The target is a thiosulfate sulfurtransferase from Actinomycetota.

Target sequence: MVERPCASSGVRDRNRTRAQLMTDIDLTELTERRDELVVLDVRALWEFDGSYGNDCCRRQGHIPGAIHFDVQELLTMGEVEVRERLGLPEGTEVVAYCHSGSRSQMATQALRALGFNARNYRGSWHEYAASDLPLEI

Starting nanobody, numbered sequentially along the chain: EVQLVESGGGLVQPGGSLRLSCAASGGSSRYTVYGWFRQAPGKEREFVAAIMPSLGITAYADSVKGRFTISADNSKNTAYLQMNSLKPEDTAVYYCAKSVLGSRTDWGQGTLVTVSS

Every structure and binding effect described here is computed rather than measured.

## Design 1: R104P

The starting nanobody is the first baseline. R104P replaces its Arg104, a CDR3 residue with no steady target contact. Predicted affinity falls sharply, and the complex cannot be modelled with confidence. Proline restricts the backbone, which may matter in this version of the loop, but the contacts offer no explanation.

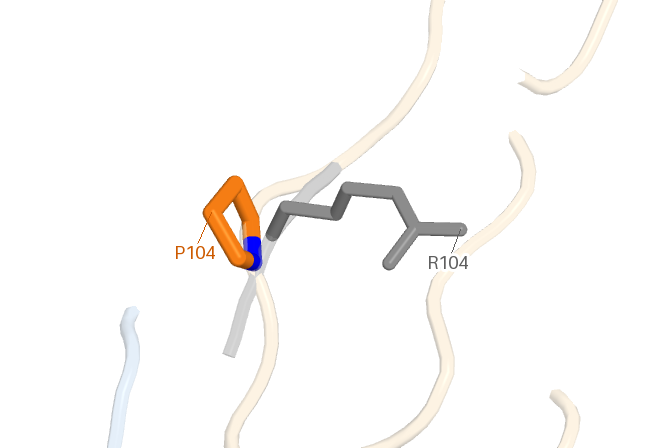
R104P, with no target residue near enough to draw; close-ups show old side chains in gray, new ones in orange and target residues in blue. Here and below, any dashes link polar atoms that lie close in one sampled model; some don't hold up in repeat predictions, and the text doesn't count them.

## Design 2: A50S/M52L/I57P/S99A

In the binder's CDR2, Ala50 grazes target Leu75 and Met106, Met52 lies against Met106 and Gln109, and Ile57 covers those two and Gln105. CDR3 Ser99 hydrogen-bonds to the target's Leu75 backbone.

The four substitutions are predicted to weaken binding greatly, and no reliable pose emerges. Disturbed helix packing and the loss of the serine hydroxyl are both plausible causes.

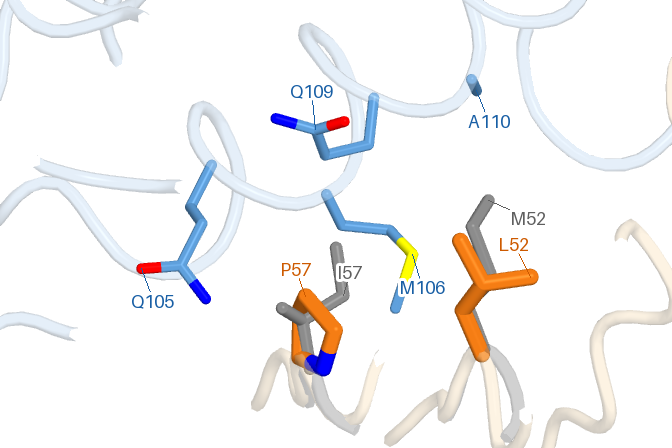
I57P and M52L, overlaid on the baseline pose beside target Gln105, Met106, Gln109 and Ala110.

## Design 3: T105N

CDR3 Thr105 rests against target Thr76 and hydrogen-bonds to its backbone. Replacing it with asparagine is predicted to be deleterious. Asn105 only brushes Thr76, while binder Leu55 loses target Gln109 and binder Leu101 loses target Ala110. The longer, polar amide probably fits poorly at this close approach.

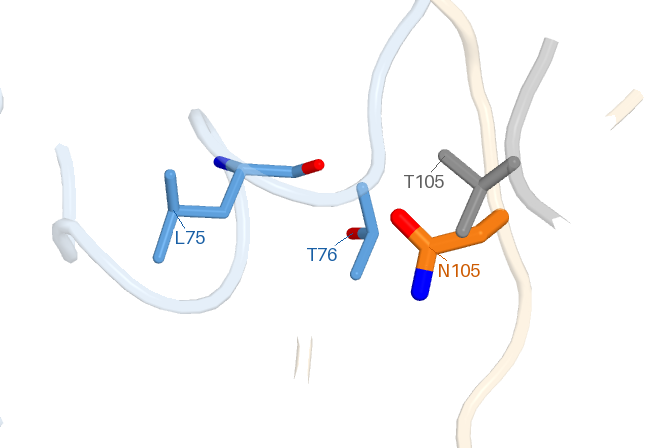
T105N beside target Leu75 and Thr76.

## Design 4: T58K

Thr58 in CDR2 makes only glancing contact with target Ser102 and Met106. With lysine here, predicted affinity drops steeply and the binder's placement becomes uncertain. Such light contacts do not account for so large an effect.

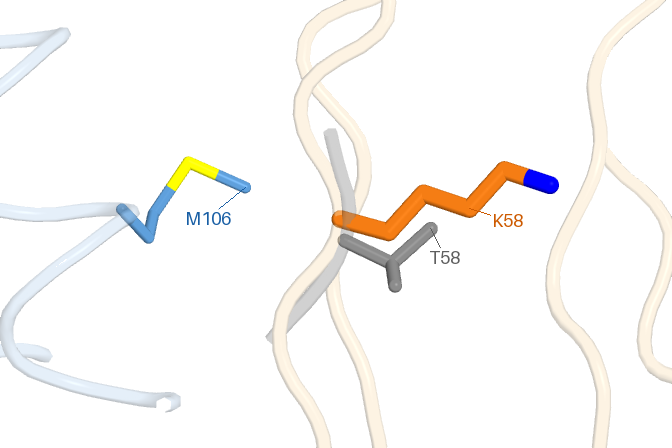
T58K near target Met106.

## Design 5: S103D

CDR3 Ser103 lies just within reach of target Gly78. Aspartate is predicted to weaken binding severely, although it keeps the same faint contact. Repulsion from the target's neighbouring Glu79 is a possible reason, but no modelled contact shows it.

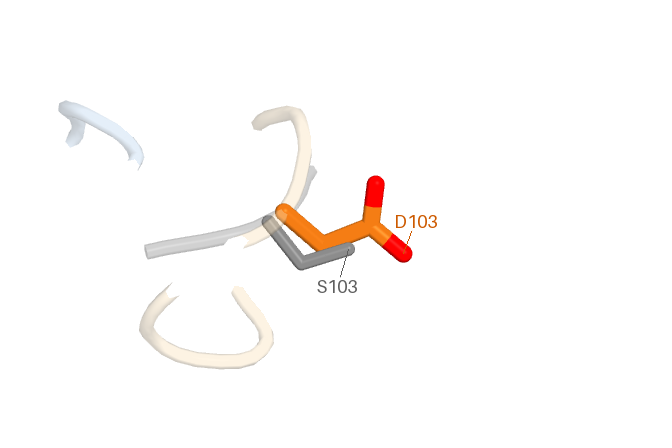
S103D, with no target residue near enough to draw.

## Design 6: Y31F/I51E/T58I/S99Y

CDR1 Tyr31 leans on target Ala113. CDR2 Ile51 and Thr58 both skim target Met106, with Thr58 also near Ser102, and binder Ser99 bonds to the target's Leu75 backbone.

Predicted affinity falls, and the pose shifts. Phe31 keeps the Ala113 contact, Glu51 and Ile58 make no steady contact, and Tyr99 packs against Leu75 in place of the hydrogen bond. Binder Val33 reaches target Met106, but binder Leu55 leaves Gln109. Framework Asp62 gains a hydrogen bond to target Ser100 and moves away from Glu47, but loses its salt bridge to Arg103. The bulk of Tyr99 may displace the binder, though no substitution is isolated.

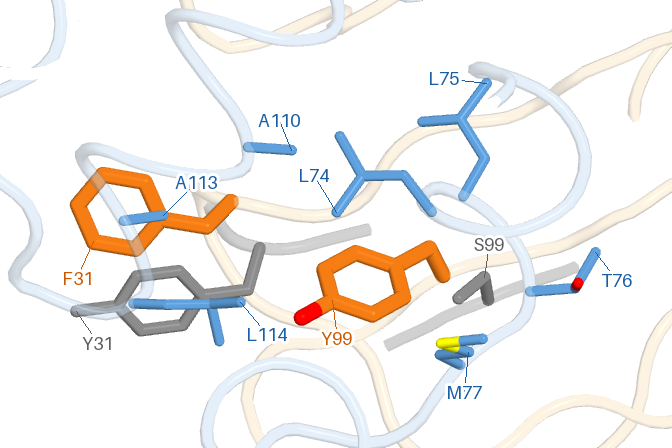
S99Y and Y31F with target Leu74 to Met77, Ala110, Ala113 and Leu114.

## Design 7: I57V/T58S/A59S/G102A

Three substitutions are consecutive in CDR2, where Ile57 covers target Gln105, Met106 and Gln109, Thr58 grazes Ser102 and Met106, and Ala59 sits against Arg103 and Met106. The fourth replaces CDR3 Gly102, which shares a backbone hydrogen bond with target Glu79.

The set is predicted to be strongly deleterious and yields no dependable pose. Each change is modest, but together they may leave too little nonpolar surface against Met106.

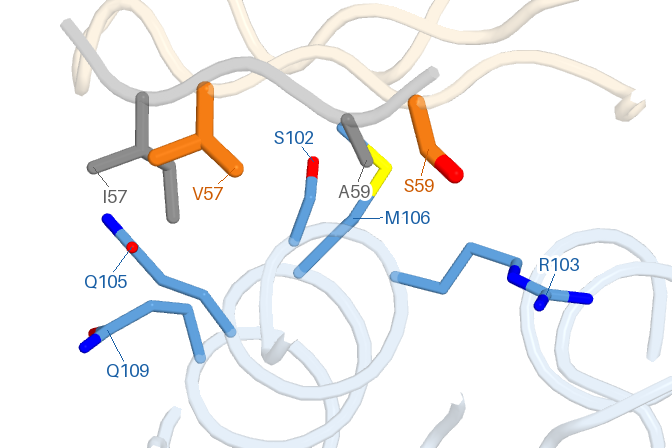
I57V and A59S with target Ser102, Arg103, Gln105, Met106 and Gln109.

## Design 8: T105A

Binder Thr105, which packs and hydrogen-bonds at target Thr76, now becomes alanine. The substitution is predicted to strengthen binding, and this design becomes the baseline.

Ala105 still packs against Thr76, and the two now form a backbone-to-backbone hydrogen bond. In the framework, Arg45 gains a backbone hydrogen bond to target Gln72 and Phe47 reaches target Val71, though binder Leu55 loses Gln109. Set beside the asparagine result, this suggests that a small side chain lets the main chains meet.

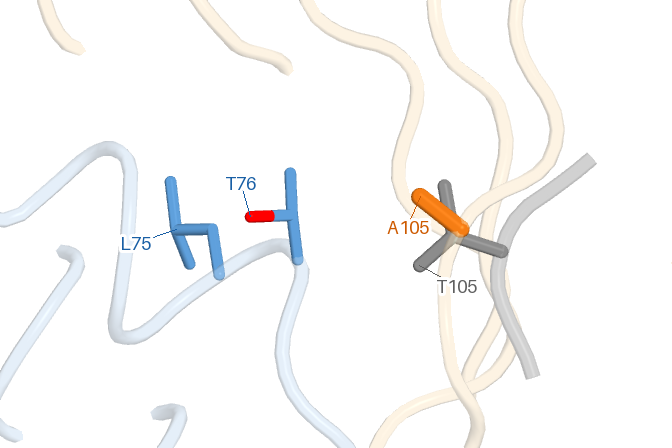
T105A beside target Leu75 and Thr76.

## Design 9: Y31F

Y31F, now on its own, removes the hydroxyl from the CDR1 ring that touches target Ala113. It is predicted to be neutral and is not kept. Phe31 makes the same contact, so the hydroxyl appears dispensable. Elsewhere, binder Ala59 picks up target Arg103 and binder Asp62 bonds to Asn54, while binder Tyr60 loses its backbone hydrogen bond to target Ser102.

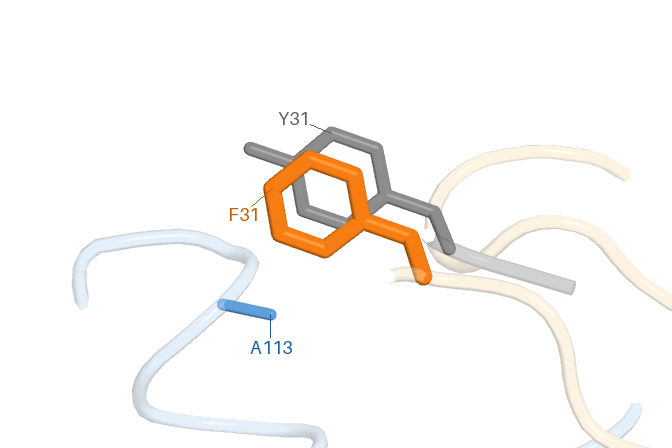
Y31F beside target Ala113.

## Design 10: G102Y

Binder Gly102 meets target Glu79 through a backbone hydrogen bond. With tyrosine in its place, predicted affinity barely moves, and the baseline stands. The bond disappears, but the ring lies against target Glu79 and Leu114, so new packing seems to offset the loss.

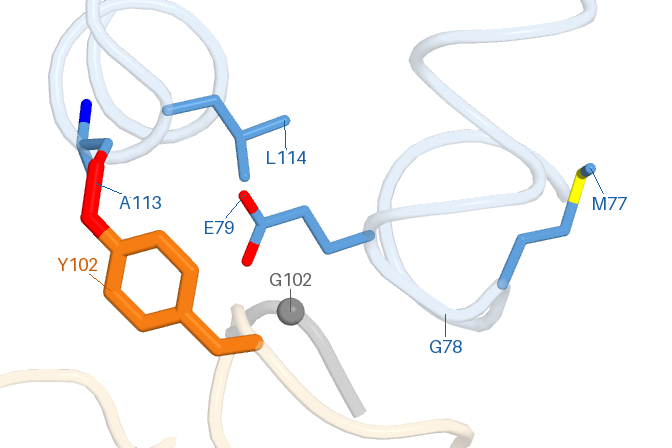
G102Y with target Met77, Gly78, Glu79, Ala113 and Leu114.

## Design 11: A59S

In the current baseline, CDR2 Ala59 rests on target Met106. Serine here is predicted to weaken binding. It keeps that contact and adds hydrogen bonds to the target's Ser102 side chain and the backbone of Ser102 and Arg103. A hydroxyl must shed water to enter an interface, and these bonds may not repay that cost.

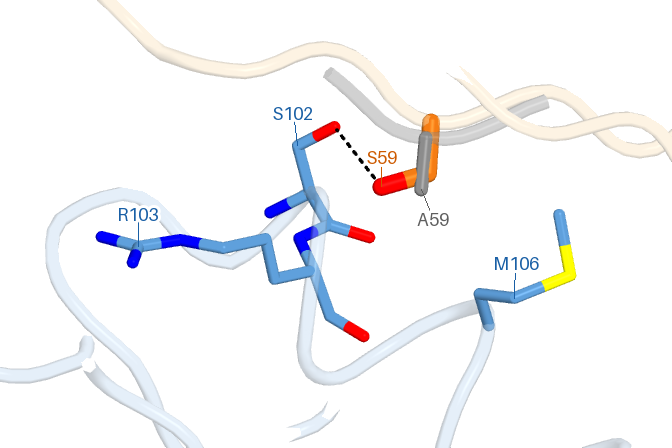
A59S with target Ser102, Arg103 and Met106.

## Design 12: Y31F/V33I/S103K/R104P

In CDR1, Tyr31 touches target Ala113 and Val33 has no steady partner. In CDR3, Ser103 and Arg104 hover near target Thr76, Met77 and Gly78, with Ser103 also near Glu79 and Arg104 near Glu81.

Predicted affinity rises, and all four substitutions enter the baseline. Phe31 stays on Ala113, Ile33 lightly touches target Leu75, Met106 and Ala110, Lys103 skims Met77 and Gly78, and Pro104 packs against Gly78. Binder Leu55 regains Gln109, and binder Leu101 trades target Ala110 for Ala113.

Proline may steady the loop, and lysine may suit the nearby glutamates, but the credit cannot be divided. R104P alone was predicted to be very harmful in the starting nanobody, so its effect seems to depend on the surrounding sequence.

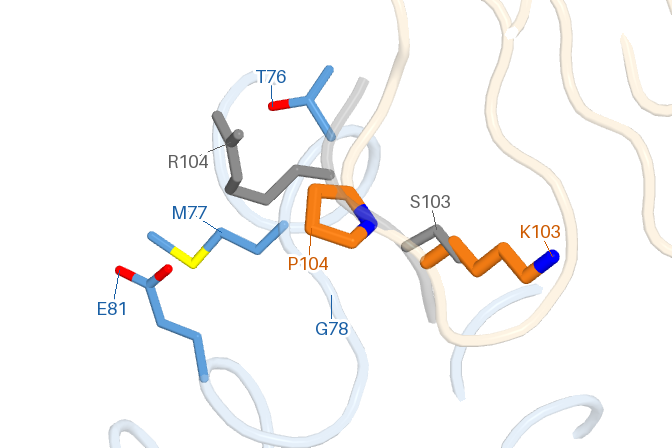
R104P and S103K with target Thr76, Met77, Gly78 and Glu81.

## Design 13: R30S/Y34W

Neither Arg30 nor Tyr34, both in CDR1, has a steady contact with the target. The pair of substitutions is predicted to be beneficial and is carried forward. Ser30 and Trp34 make no steady contact either, so the interface does not explain the gain. They may act indirectly, through the shape of the loop.

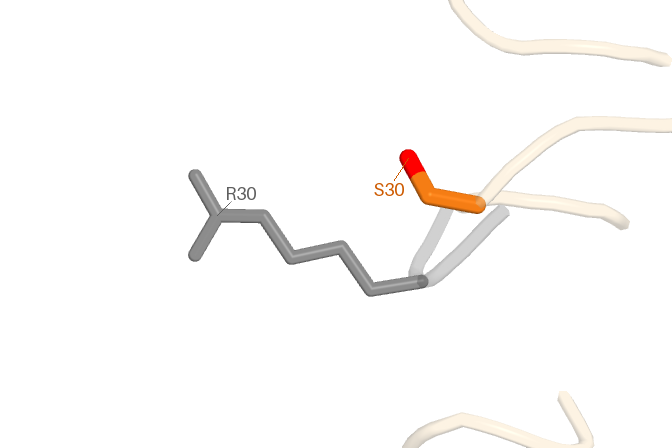
R30S, with no target residue near enough to draw.

## Design 14: T32I/I57T

CDR1 Thr32 has no steady target partner, while CDR2 Ile57 spans target Gln105, Met106 and Gln109. Predicted affinity is essentially unchanged, so the baseline is retained. Ile32 also lacks a partner. Thr57 packs only against Gln109 but hydrogen-bonds to it as well, which may compensate for the smaller nonpolar surface.

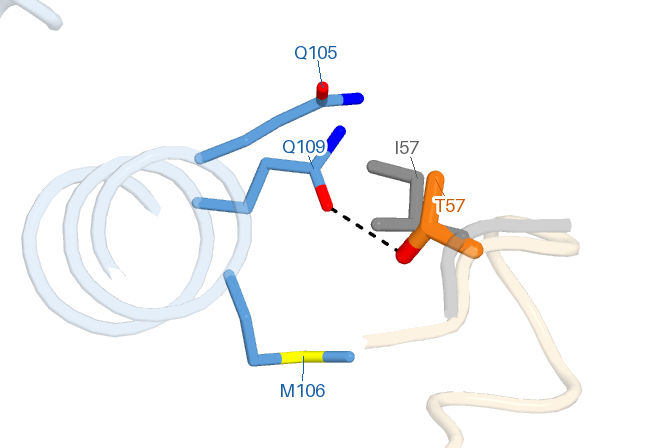
I57T with target Gln105, Met106 and Gln109.

## Design 15: A50V/S99Y/G102R/P104Q

CDR2 Ala50 now packs against target Met106. In CDR3, Ser99 and Gly102 bond to the backbone of target Leu75 and Glu79 respectively, and Pro104 rests on Gly78.

These substitutions are predicted to weaken binding drastically, leaving no trustworthy pose. All four enlarge residues that lie close to the target, so crowding is plausible. Since position 102 tolerated tyrosine, size alone is unlikely to be the problem there.

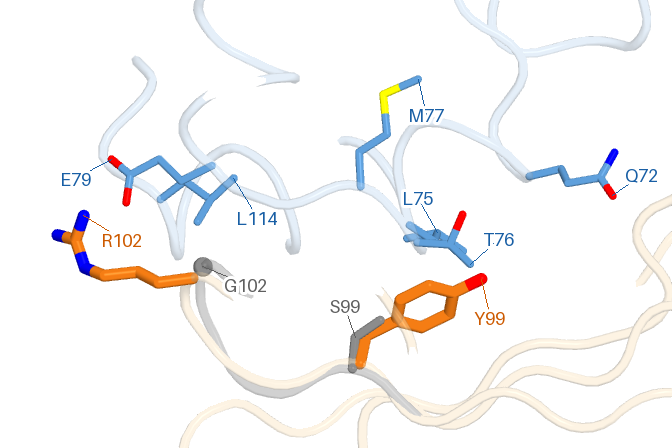
G102R and S99Y, overlaid on the baseline pose with target Gln72, Leu75, Thr76, Met77, Glu79 and Leu114.

## Design 16: L101N/P104L

In CDR3, Leu101 lies against target Ala113 and Leu114, and Pro104 against Gly78. Changing both brings a large fall in predicted affinity.

Asn101 has no steady contact, and Leu104 packs against target Thr76 instead of Gly78. Binder Ile33 settles onto Leu75, but the hydrogen bonds from binder Ser99 to Leu75, Gly102 to Glu79 and Arg45 to Gln72 are lost. A polar amide on a nonpolar patch, a looser loop, or both could be responsible.

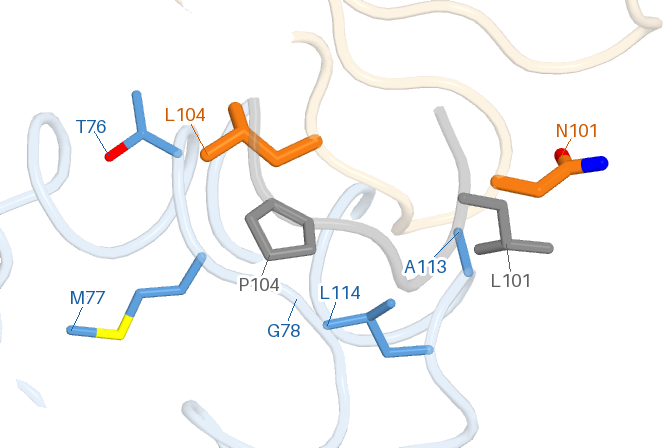
P104L and L101N with target Thr76, Met77, Gly78, Ala113 and Leu114.

## Design 17: A97E

Ala97, at the base of CDR3, just reaches target Thr76. Glutamate is predicted to be highly deleterious and finds no steady partner. Binder Ile33 gains packing on target Leu75, but binder Phe37 loses Thr76, Met52 loses Gln109, and Arg45 loses its backbone hydrogen bond to Gln72. A longer, charged side chain probably disturbs the framework's fit against this helix.

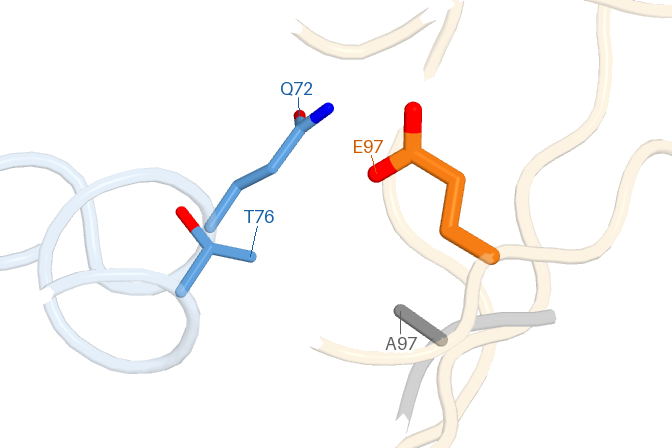
A97E with target Gln72 and Thr76.

## What this target wants from a binder

The best design overall is design 13, which carries R30S/Y31F/V33I/Y34W/S103K/R104P/T105A. It has a confidently modelled interface and is predicted to bind far more strongly than the starting nanobody.

Final sequence: EVQLVESGGGLVQPGGSLRLSCAASGGSSSFTIWGWFRQAPGKEREFVAAIMPSLGITAYADSVKGRFTISADNSKNTAYLQMNSLKPEDTAVYYCAKSVLGKPADWGQGTLVTVSS

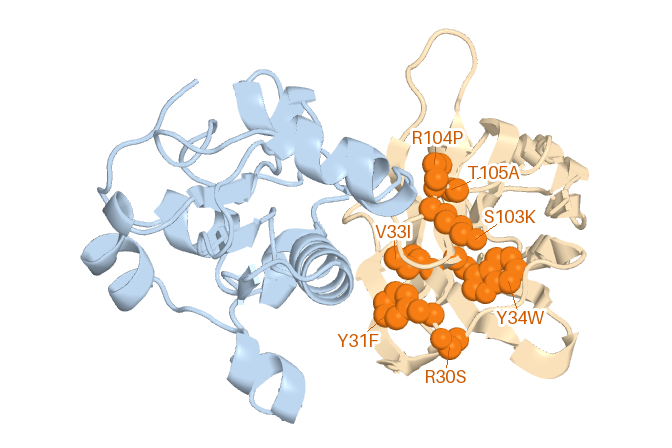
The final complex, with the target in pale blue, the binder in pale orange and side chains that differ from the start as orange spheres.

The predictions favor mostly nonpolar side chains along the target helix around Met106. Binder Ala50, Met52, Ile57 and Ala59 cover that methionine, while Phe31 meets Ala113 and Leu101 meets Ala113 and Leu114. Position 31 accepts either phenylalanine or tyrosine, and position 57 appears to tolerate threonine.

Along target Leu75 to Glu79, the predictions favor compact CDR3 residues that bond to the backbone: Ser99 to Leu75, Ala105 to Thr76 and Gly102 to Glu79, although tyrosine can stand in at 102. Pro104 suits target Gly78, but is favored only in the company of other substitutions.

The framework also carries part of the modelled interface, though these residues were never varied. Aromatic Phe37, Phe47 and Trp107 pack around target Val71, Gln72 and Thr76. Arg45 bonds to target Gln72 and Tyr60 to Ser102, while Asp62 pairs with His99 and Arg103 despite lying near Glu47.

The predictions disfavor acidic residues at binder positions 97 and 103, lysine at 58, serine at 59 and asparagine at 105. Every design that replaced Ser99 or Leu101 also lost predicted affinity, though always alongside other changes. On this surface, a close fit appears to count for more than added hydrogen bonds.